Client: My target is a DUF6036 domain-containing protein from Dyadobacter, possibly just one domain of it.

Target: MDLENNEFVQFTKCAHEQKLEYMVIGGFALFLNGLNRATNDVDIWIKPTQENGARLVSVFRCMDLDESALAKLELLDFTQPQVFGFEGQIDILTSIHRLFDFSDVFARSRKFESPHGAIIHFLHLNDLREVKLLARRPQDIRDVIMIDDFLKLQNDADGKNE

Starting nanobody: QVKLEESGGGLVQAGGSLRLSCAASERLFSRSAMAWFRQAPGAEREFVAVIDWSDGSGYYADSVKGRFTISRDNAKVTVYLQMNNLKREDTAVYFCAVARRGFDSLDPEFYTYWGQGTQVTVSS

A model of the two together, with the target as the first chain:
């Protein structure tokens, strides 16, 4: 995923303006952590409160989502598990797994500053690893191995600097 | 909000076949996955099969591979589970569920929307 993707850039600009509480998860979060993974989709985890849900509606209004889609969003209970997407690349989740609390995960998330000044939080690699261990599909196990190899290389590099 | 309704359960003799259906109340976004889980009395809910909504690719639990087939009809927003050569061990309540592709795991806690279940009973 290119950080210059027009839809993602627009989302982060609008989210910054509307003070949406969110973080990037999934395959794009692997890329942001430094793993060389191609992905076409952006998974966004939002804080599951009705107040933050109202902010999300304002974000999509800022992005010119049509009024019929906005009306459907306004009817959702954002305090409950929700997953949805539109024709673009962005999908929204209010939860990923019972064992993961948004506020706790957000507090340990990583971040970077976008070219337009927005601070973008993304899932820490350790939490990505835990999500994949819980998922337990063969490809998730391969991803755990890749994450572990990546972490070992970083530890070897850090140990070299001792 | 997406609502899921299973149908097609019932009583069948060992070696027989059943076809389960799960209809969604509204169109699913393309990056969805739909899965079947089952739960026998006193047991935990266990993964059976999953299908990617967009390309129709699927994955099966080892215990049902070769006997069960998952398929979908995007126009009807429906997923099917064809169950052949049924065994007593297949007796359970069968649930359908929806997750975001990439979260379509063996762990039911990753699934966002659930049906109420349909009973399958395999007699000898």
């Amino acid at each position: 995923m290119d950080l210059e993707n027009n839809e993602f850039v627009q989302f982060t600009k609008c989210a910054h303006e509307q003070k949406l509480e969110y973080m990037v998860i999934g395959g794009f979060a692997l890329f942001l952590n430094g793993l060389n993974r191609a992905t076409n989709d952006v998974d966004i985890w939002i804080k599951p409160t009705q107040e933050n849900g109202a902010r999300l509606v304002s974000v999509f209004r800022c992005m010119d989502l049509d009024e019929s889609a906005l009306a459907k969003l306004e009817l959702l209970d954002f305090t409950q598990p929700q997953v949805f997407g539109f024709e673009g690349q962005i999908d929204i989740l209010t939860s990923i797994h019972r064992l993961f609390d948004f506020s706790d995960v957000f507090a340990r998330s990583r971040k970077f500053e976008s070219p337009h000044g927005a601070i973008i939080h993304f899932l820490h690699l350790n939490d990505l690893r835990e999500v994949k261990l819980l998922a337990r599909r063969p490809q998730d196990i391969r991803d755990v191995i890749m994450i572990d190899d990546f972490l070992k290389l970083q530890n070897d590099a850090d140990g070299k600097n001792e | 909000q997406v609502k899921l309704e299973e149908s097609g359960g019932g009583l069948v003799q060992a070696g027989g076949s059943l076809r389960l259906s799960c209809a969604a109340s509204e169109r699913l976004f393309s990056r969805s996955a739909m899965a079947w889980f089952r739960q026998a009395p006193g047991a935990e809910r266990e993964f059976v099969a999953v299908i990617d909504w967009s390309d129709g690719s699927g994955y099966y639990a080892d215990s049902v591979k070769g006997r069960f087939t998952i398929s979908r009809d995007n126009a009807k927003v429906t997923v099917y589970l064809q169950m052949n050569n049924l065994k007593r061990e297949d007796t359970a309540v069968y649930f359908c569920a929806v997750a975001r592709r990439g979260f379509d795991s063996l762990d039911p806690e990753f699934y966002t929307y659930w049906g109420q279940g349909t009973q399958v009973t395999v007699s000898s």

What is the site like?

Consultant: Numbering sequentially along each chain, the target offers acidic Asp41, Asp43 and Asp91, a loop around Val83, hydrophobic Ile25, Leu93 and Ile96, and helical Val131, Leu134 and Ala135, along with His97, Arg98 and Arg137. The nanobody meets them mainly through CDR3 and CDR1. All structures and binding effects here are computed, not measured.

Client: What does Phe103Arg do to the nanobody?

Consultant: It causes a large predicted loss. In CDR3, Phe103 lies against the target's Ile25, Leu93 and Ile96, whereas the arginine design cannot be placed reliably. A charged side chain probably suits this greasy patch poorly.

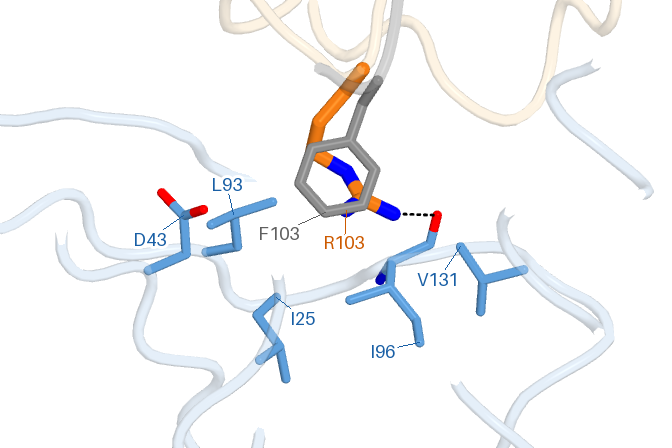
Phe103Arg near the target's Ile25, Leu93 and Ile96, with the old side chain gray, the new one orange and target residues blue. Throughout, dashed lines are the polar contacts of just the one model drawn; the text counts only contacts that most of the models share.

Client: And Phe110Trp?

Consultant: Predicted binding is much weaker. Phe110, also in CDR3, nestles among the target's Ile96, His97, Val131, Leu134 and Ala135. Tryptophan's position is uncertain, but its double ring may be too bulky there.

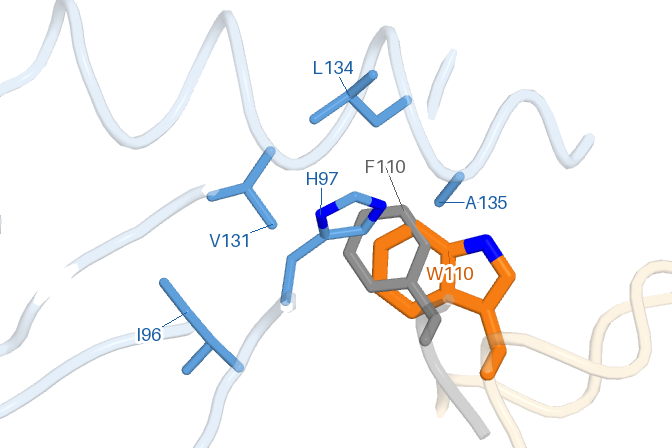
Phe110Trp beside the target's Ile96, His97, Val131, Leu134 and Ala135.

Client: How does Tyr113Met fare?

Consultant: The predicted loss is large, with no dependable pose. Tyr113, at the end of CDR3, rests on the target's Val83 and hydrogen-bonds to its backbone and to Gln82. Methionine has neither ring nor hydroxyl, so it probably cannot combine those roles.

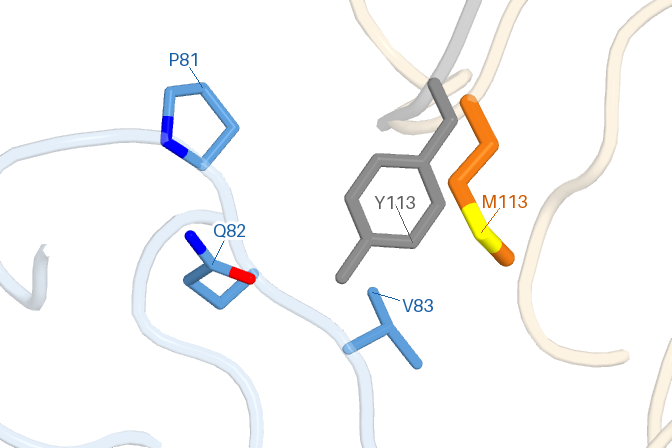
Tyr113Met near the target's Pro81, Gln82 and Val83.

Client: What about Arg100Ile/Leu106Phe/Asp107Gln?

Consultant: This design has far weaker predicted binding and an unresolved interface. In the starting CDR3, Arg100 forms salt bridges with the target's Asp41, Asp43 and Asp91, Leu106 makes a backbone hydrogen bond with Ala135, and Asp107 hydrogen-bonds to His97. The mutations remove charge and add bulk together, so none can be singled out.

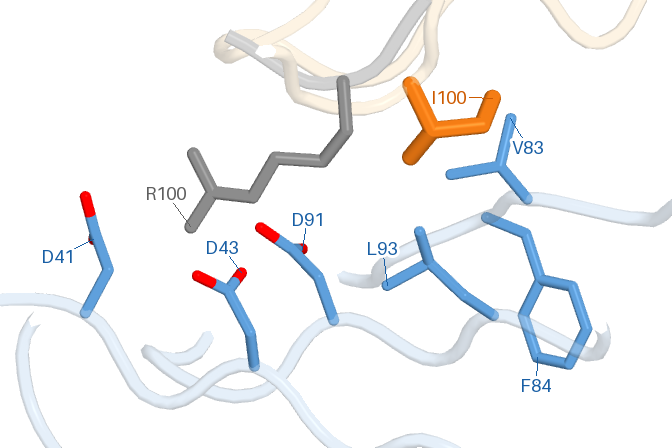
Arg100Ile, overlaid on the earlier pose, near the target's Asp41, Asp43 and Asp91.

Client: And Asp107Glu alone?

Consultant: A large predicted loss follows, and the pose becomes uncertain. Glutamate keeps the charge but reaches one carbon farther, which suggests that the hydrogen bond to the target's His97 depends on aspartate's length.

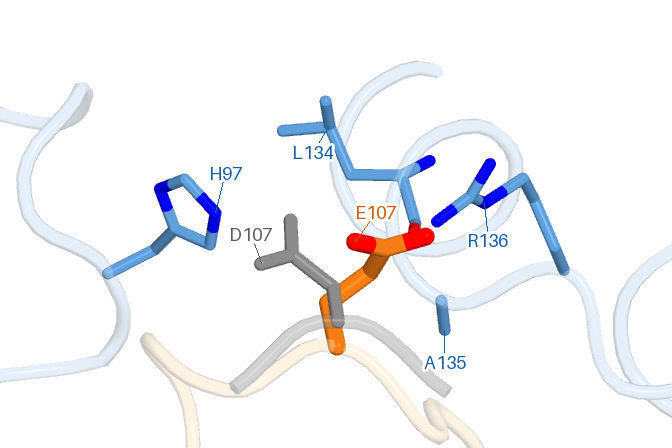
Asp107Glu, overlaid on the earlier pose, near the target's His97 and Ala135.

Client: What happens with Arg100Thr/Gly102Asp/Phe110Arg?

Consultant: Predicted binding is much weaker, with no trustworthy placement. Threonine cannot make Arg100's salt bridges, and aspartate adds charge at Gly102, whose backbone bonds to the target's Arg137. Arginine also brings charge to Phe110's largely hydrophobic pocket, a plausible problem that this combination does not isolate.

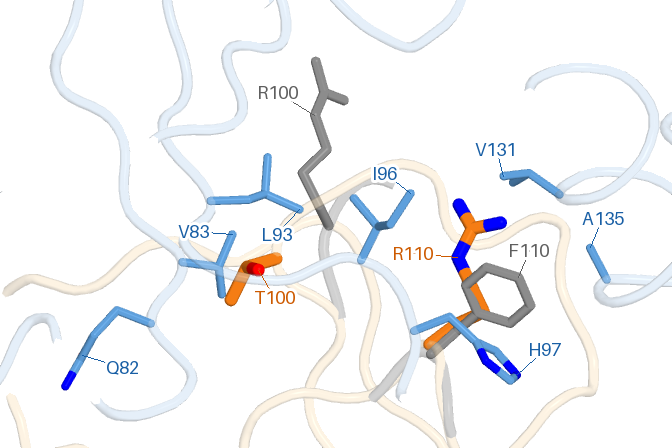
Arg100Thr and Phe110Arg, overlaid on the earlier pose, with the target's Val83, Leu93, Ile96 and Val131.

Client: How about Arg100Ser/Gly102Asp/Phe103Tyr?

Consultant: That gives a predicted gain and becomes the current lead. Ser100 gives up the salt bridges and only grazes the target's Asp43, Val83 and Asp91. Asp102 keeps the backbone bond to Arg137 but sits near the like charges of Asp41, Asp43 and Asp91. Tyr103 holds on to Ile25 and Leu93, though not Ile96.

Elsewhere, the binder's Arg101 gains a backbone hydrogen bond to Arg137, while its Arg31 loses a salt bridge to Asp41. These contacts do not readily explain the gain, and no single mutation can take the credit.

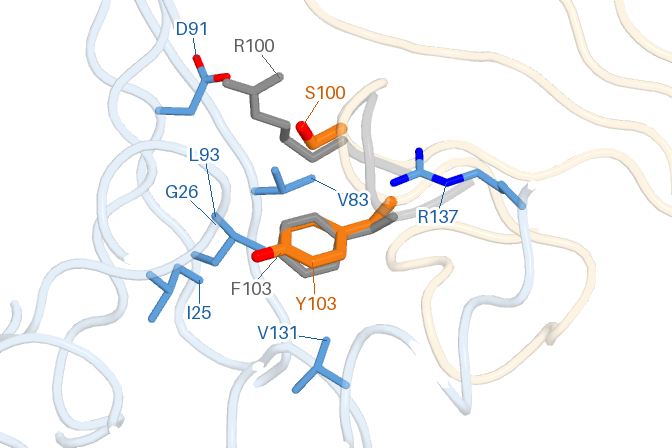
Phe103Tyr and Arg100Ser with the target's Ile25, Val83, Asp91 and Leu93.

Client: What does Ser105Asp/Leu106Glu/Asp107Glu do to that lead?

Consultant: It brings a large predicted loss and leaves the binding mode unclear. In the lead, Ser105 touches the target's Ala135 and Arg137, Leu106 brushes Ala135, and Asp107 bonds to His97. Crowding acids into this stretch may be unfavorable, though Asp107Glu was already costly alone and could be sufficient.

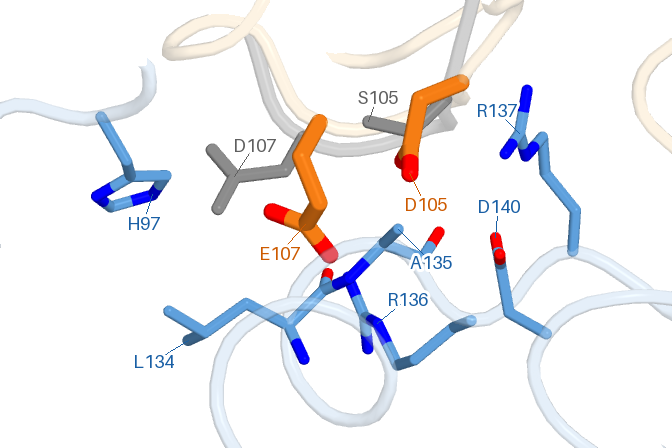
Ser105Asp and Asp107Glu, overlaid on the earlier pose, near the target's His97, Ala135 and Arg137.

Client: And Phe29Leu/Arg101Lys/Phe110Tyr?

Consultant: Predicted binding is far weaker, and no convincing complex emerges. In CDR1, Phe29 covers the target's Val83, Phe84, Gly85 and Asp91, and leucine offers less surface. Lysine keeps the charge that pairs Arg101 with Asp41 but changes its geometry, while tyrosine adds a hydroxyl to Phe110's pocket. Any of these could contribute.

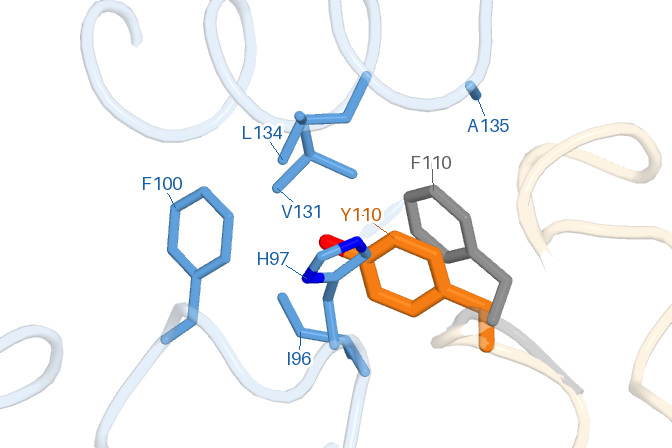
Phe110Tyr, overlaid on the earlier pose, among the target's Ile96, His97, Val131 and Leu134.

Client: What about Arg101Thr?

Consultant: It produces a predicted loss. Arg101 has a salt bridge to the target's Asp41 and a backbone bond to Arg137, whereas threonine merely skims Arg137. The binder's Arg31 picks up Asp41 but loses its hydrogen bond to the backbone of Phe86. That exchange apparently does not make up for a long, positive side chain at 101.

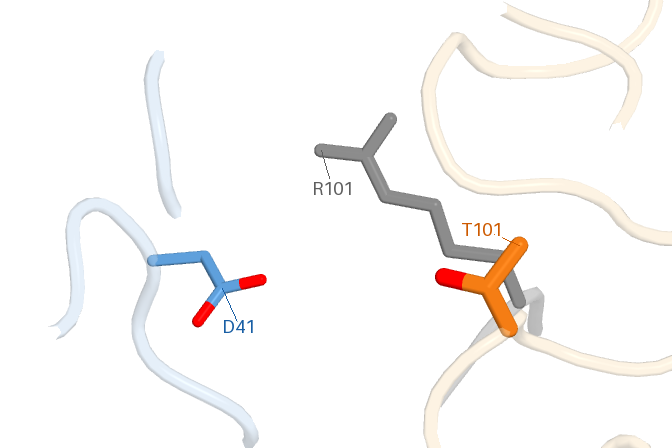
Arg101Thr near the target's Asp41.

Client: How does Phe110Leu compare?

Consultant: Predicted binding is much weaker. Leucine keeps the target's His97 and Ala135 but loses Ile96, Val131 and Leu134. The nanobody also shifts: its Phe29 leaves Val83, Phe84 and Gly85, its Leu28 meets Phe84 and Phe86, and its Glu26 pairs with Lys72. Since tryptophan also fares poorly, this pocket seems to select for phenylalanine's size and shape.

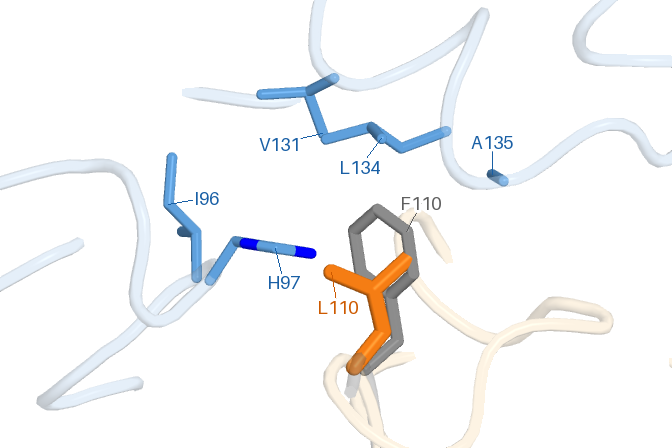
Phe110Leu beside the target's Ile96, His97, Val131, Leu134 and Ala135.

Client: And Phe29Val/Arg31Tyr/Ser105Val?

Consultant: The result is a large predicted loss, with the placement in doubt. In the lead, CDR1's Arg31 forms a salt bridge with the target's Asp91 and hydrogen-bonds to the backbones of Phe86, Gly88 and Ile90, a network tyrosine is unlikely to reproduce. Valine removes the ring at 29 and replaces polar Ser105 beside Ala135 and Arg137. Their separate effects are unknown.

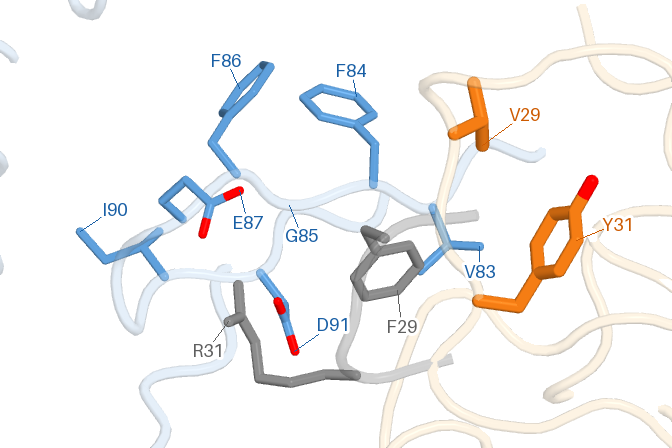
Arg31Tyr and Phe29Val, overlaid on the earlier pose, near the target's Val83, Phe84, Phe86 and Asp91.

Client: What comes of Arg101Lys/Asp107Phe/Thr112Asp?

Consultant: Much weaker predicted binding, without a reliable pose. Lysine alters the partner of the target's Asp41, and phenylalanine cannot make Asp107's hydrogen bond to His97. Aspartate puts a charge where CDR3's Thr112 sits against Pro81, Gln82 and Val83. The cause cannot be pinned on one mutation.

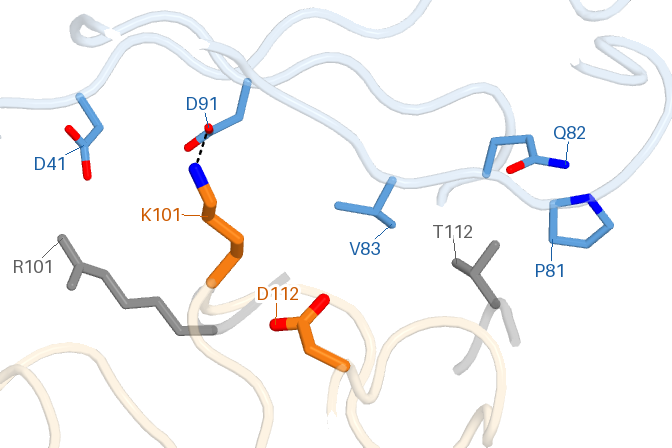
Arg101Lys and Thr112Asp with the target's Asp41, Pro81, Gln82 and Val83.

Client: What about Phe29Trp?

Consultant: Predicted binding is stronger, so this mutation joins the current lead. Tryptophan keeps phenylalanine's contacts with the target's Val83, Phe84, Gly85 and Asp91 and adds a hydrogen bond to Asp91. Its ring NH probably explains the gain, supplying a donor where a flat hydrophobic surface meets an acid.

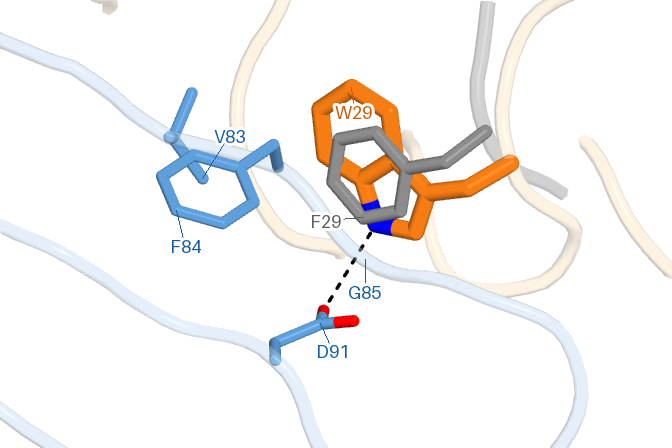
Phe29Trp beside the target's Val83, Phe84, Gly85 and Asp91.

Client: And Ser100Glu?

Consultant: It gives a large predicted loss and an uncertain pose. Ser100 makes only glancing contact with the target's Asp43, Val83 and Asp91. Glutamate would probably push a negative charge toward those aspartates, with the binder's Asp102 already nearby.

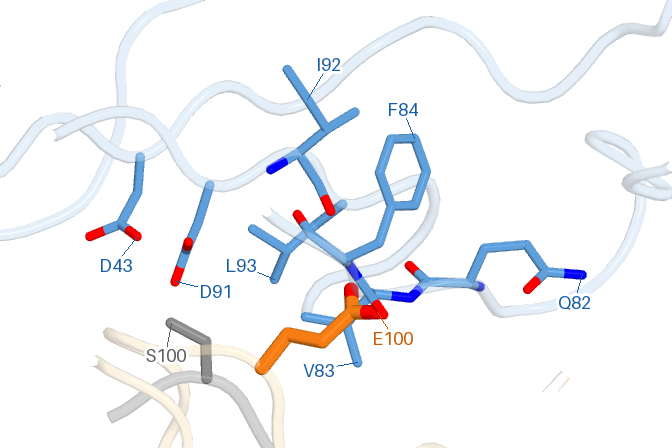
Ser100Glu, overlaid on the earlier pose, near the target's Asp43, Val83 and Asp91.

Client: Which design is best overall?

Consultant: The one carrying Phe29Trp/Arg100Ser/Gly102Asp/Phe103Tyr. Its predicted binding is much stronger than the starting nanobody's, and its interface is modelled with confidence.

Final sequence: QVKLEESGGGLVQAGGSLRLSCAASERLWSRSAMAWFRQAPGAEREFVAVIDWSDGSGYYADSVKGRFTISRDNAKVTVYLQMNNLKREDTAVYFCAVASRDYDSLDPEFYTYWGQGTQVTVSS

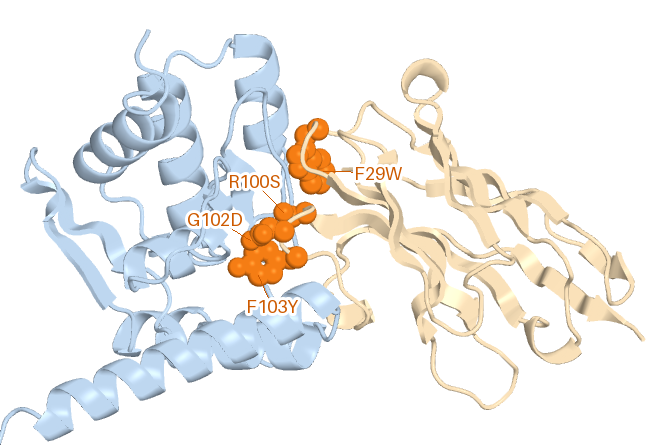
The final complex, with the target pale blue, the binder pale orange and side chains that differ from the start as orange spheres.

Client: So what does this target want from a binder?

Consultant: The predictions favor aromatic residues matched to their sites: tryptophan at binder position 29 by the target's Val83 and Asp91, a ring at 103 against Ile25 and Leu93, phenylalanine at 110 by Val131 and Leu134, and tyrosine at 113 by Gln82 and Val83.

Around these, they favor Arg101 facing Asp41 and short, acidic Asp107 at His97. The best design also pairs the binder's Arg31, Asp104 and Glu109 with the target's Asp91, Arg137 and Arg98, respectively, though none is tested alone. Ser100, Asp102 and Tyr103 are supported only as a set.

The predictions argue against arginine at 103, glutamate at 100 or 107, threonine at 101, methionine at 113, and a larger or smaller side chain at 110.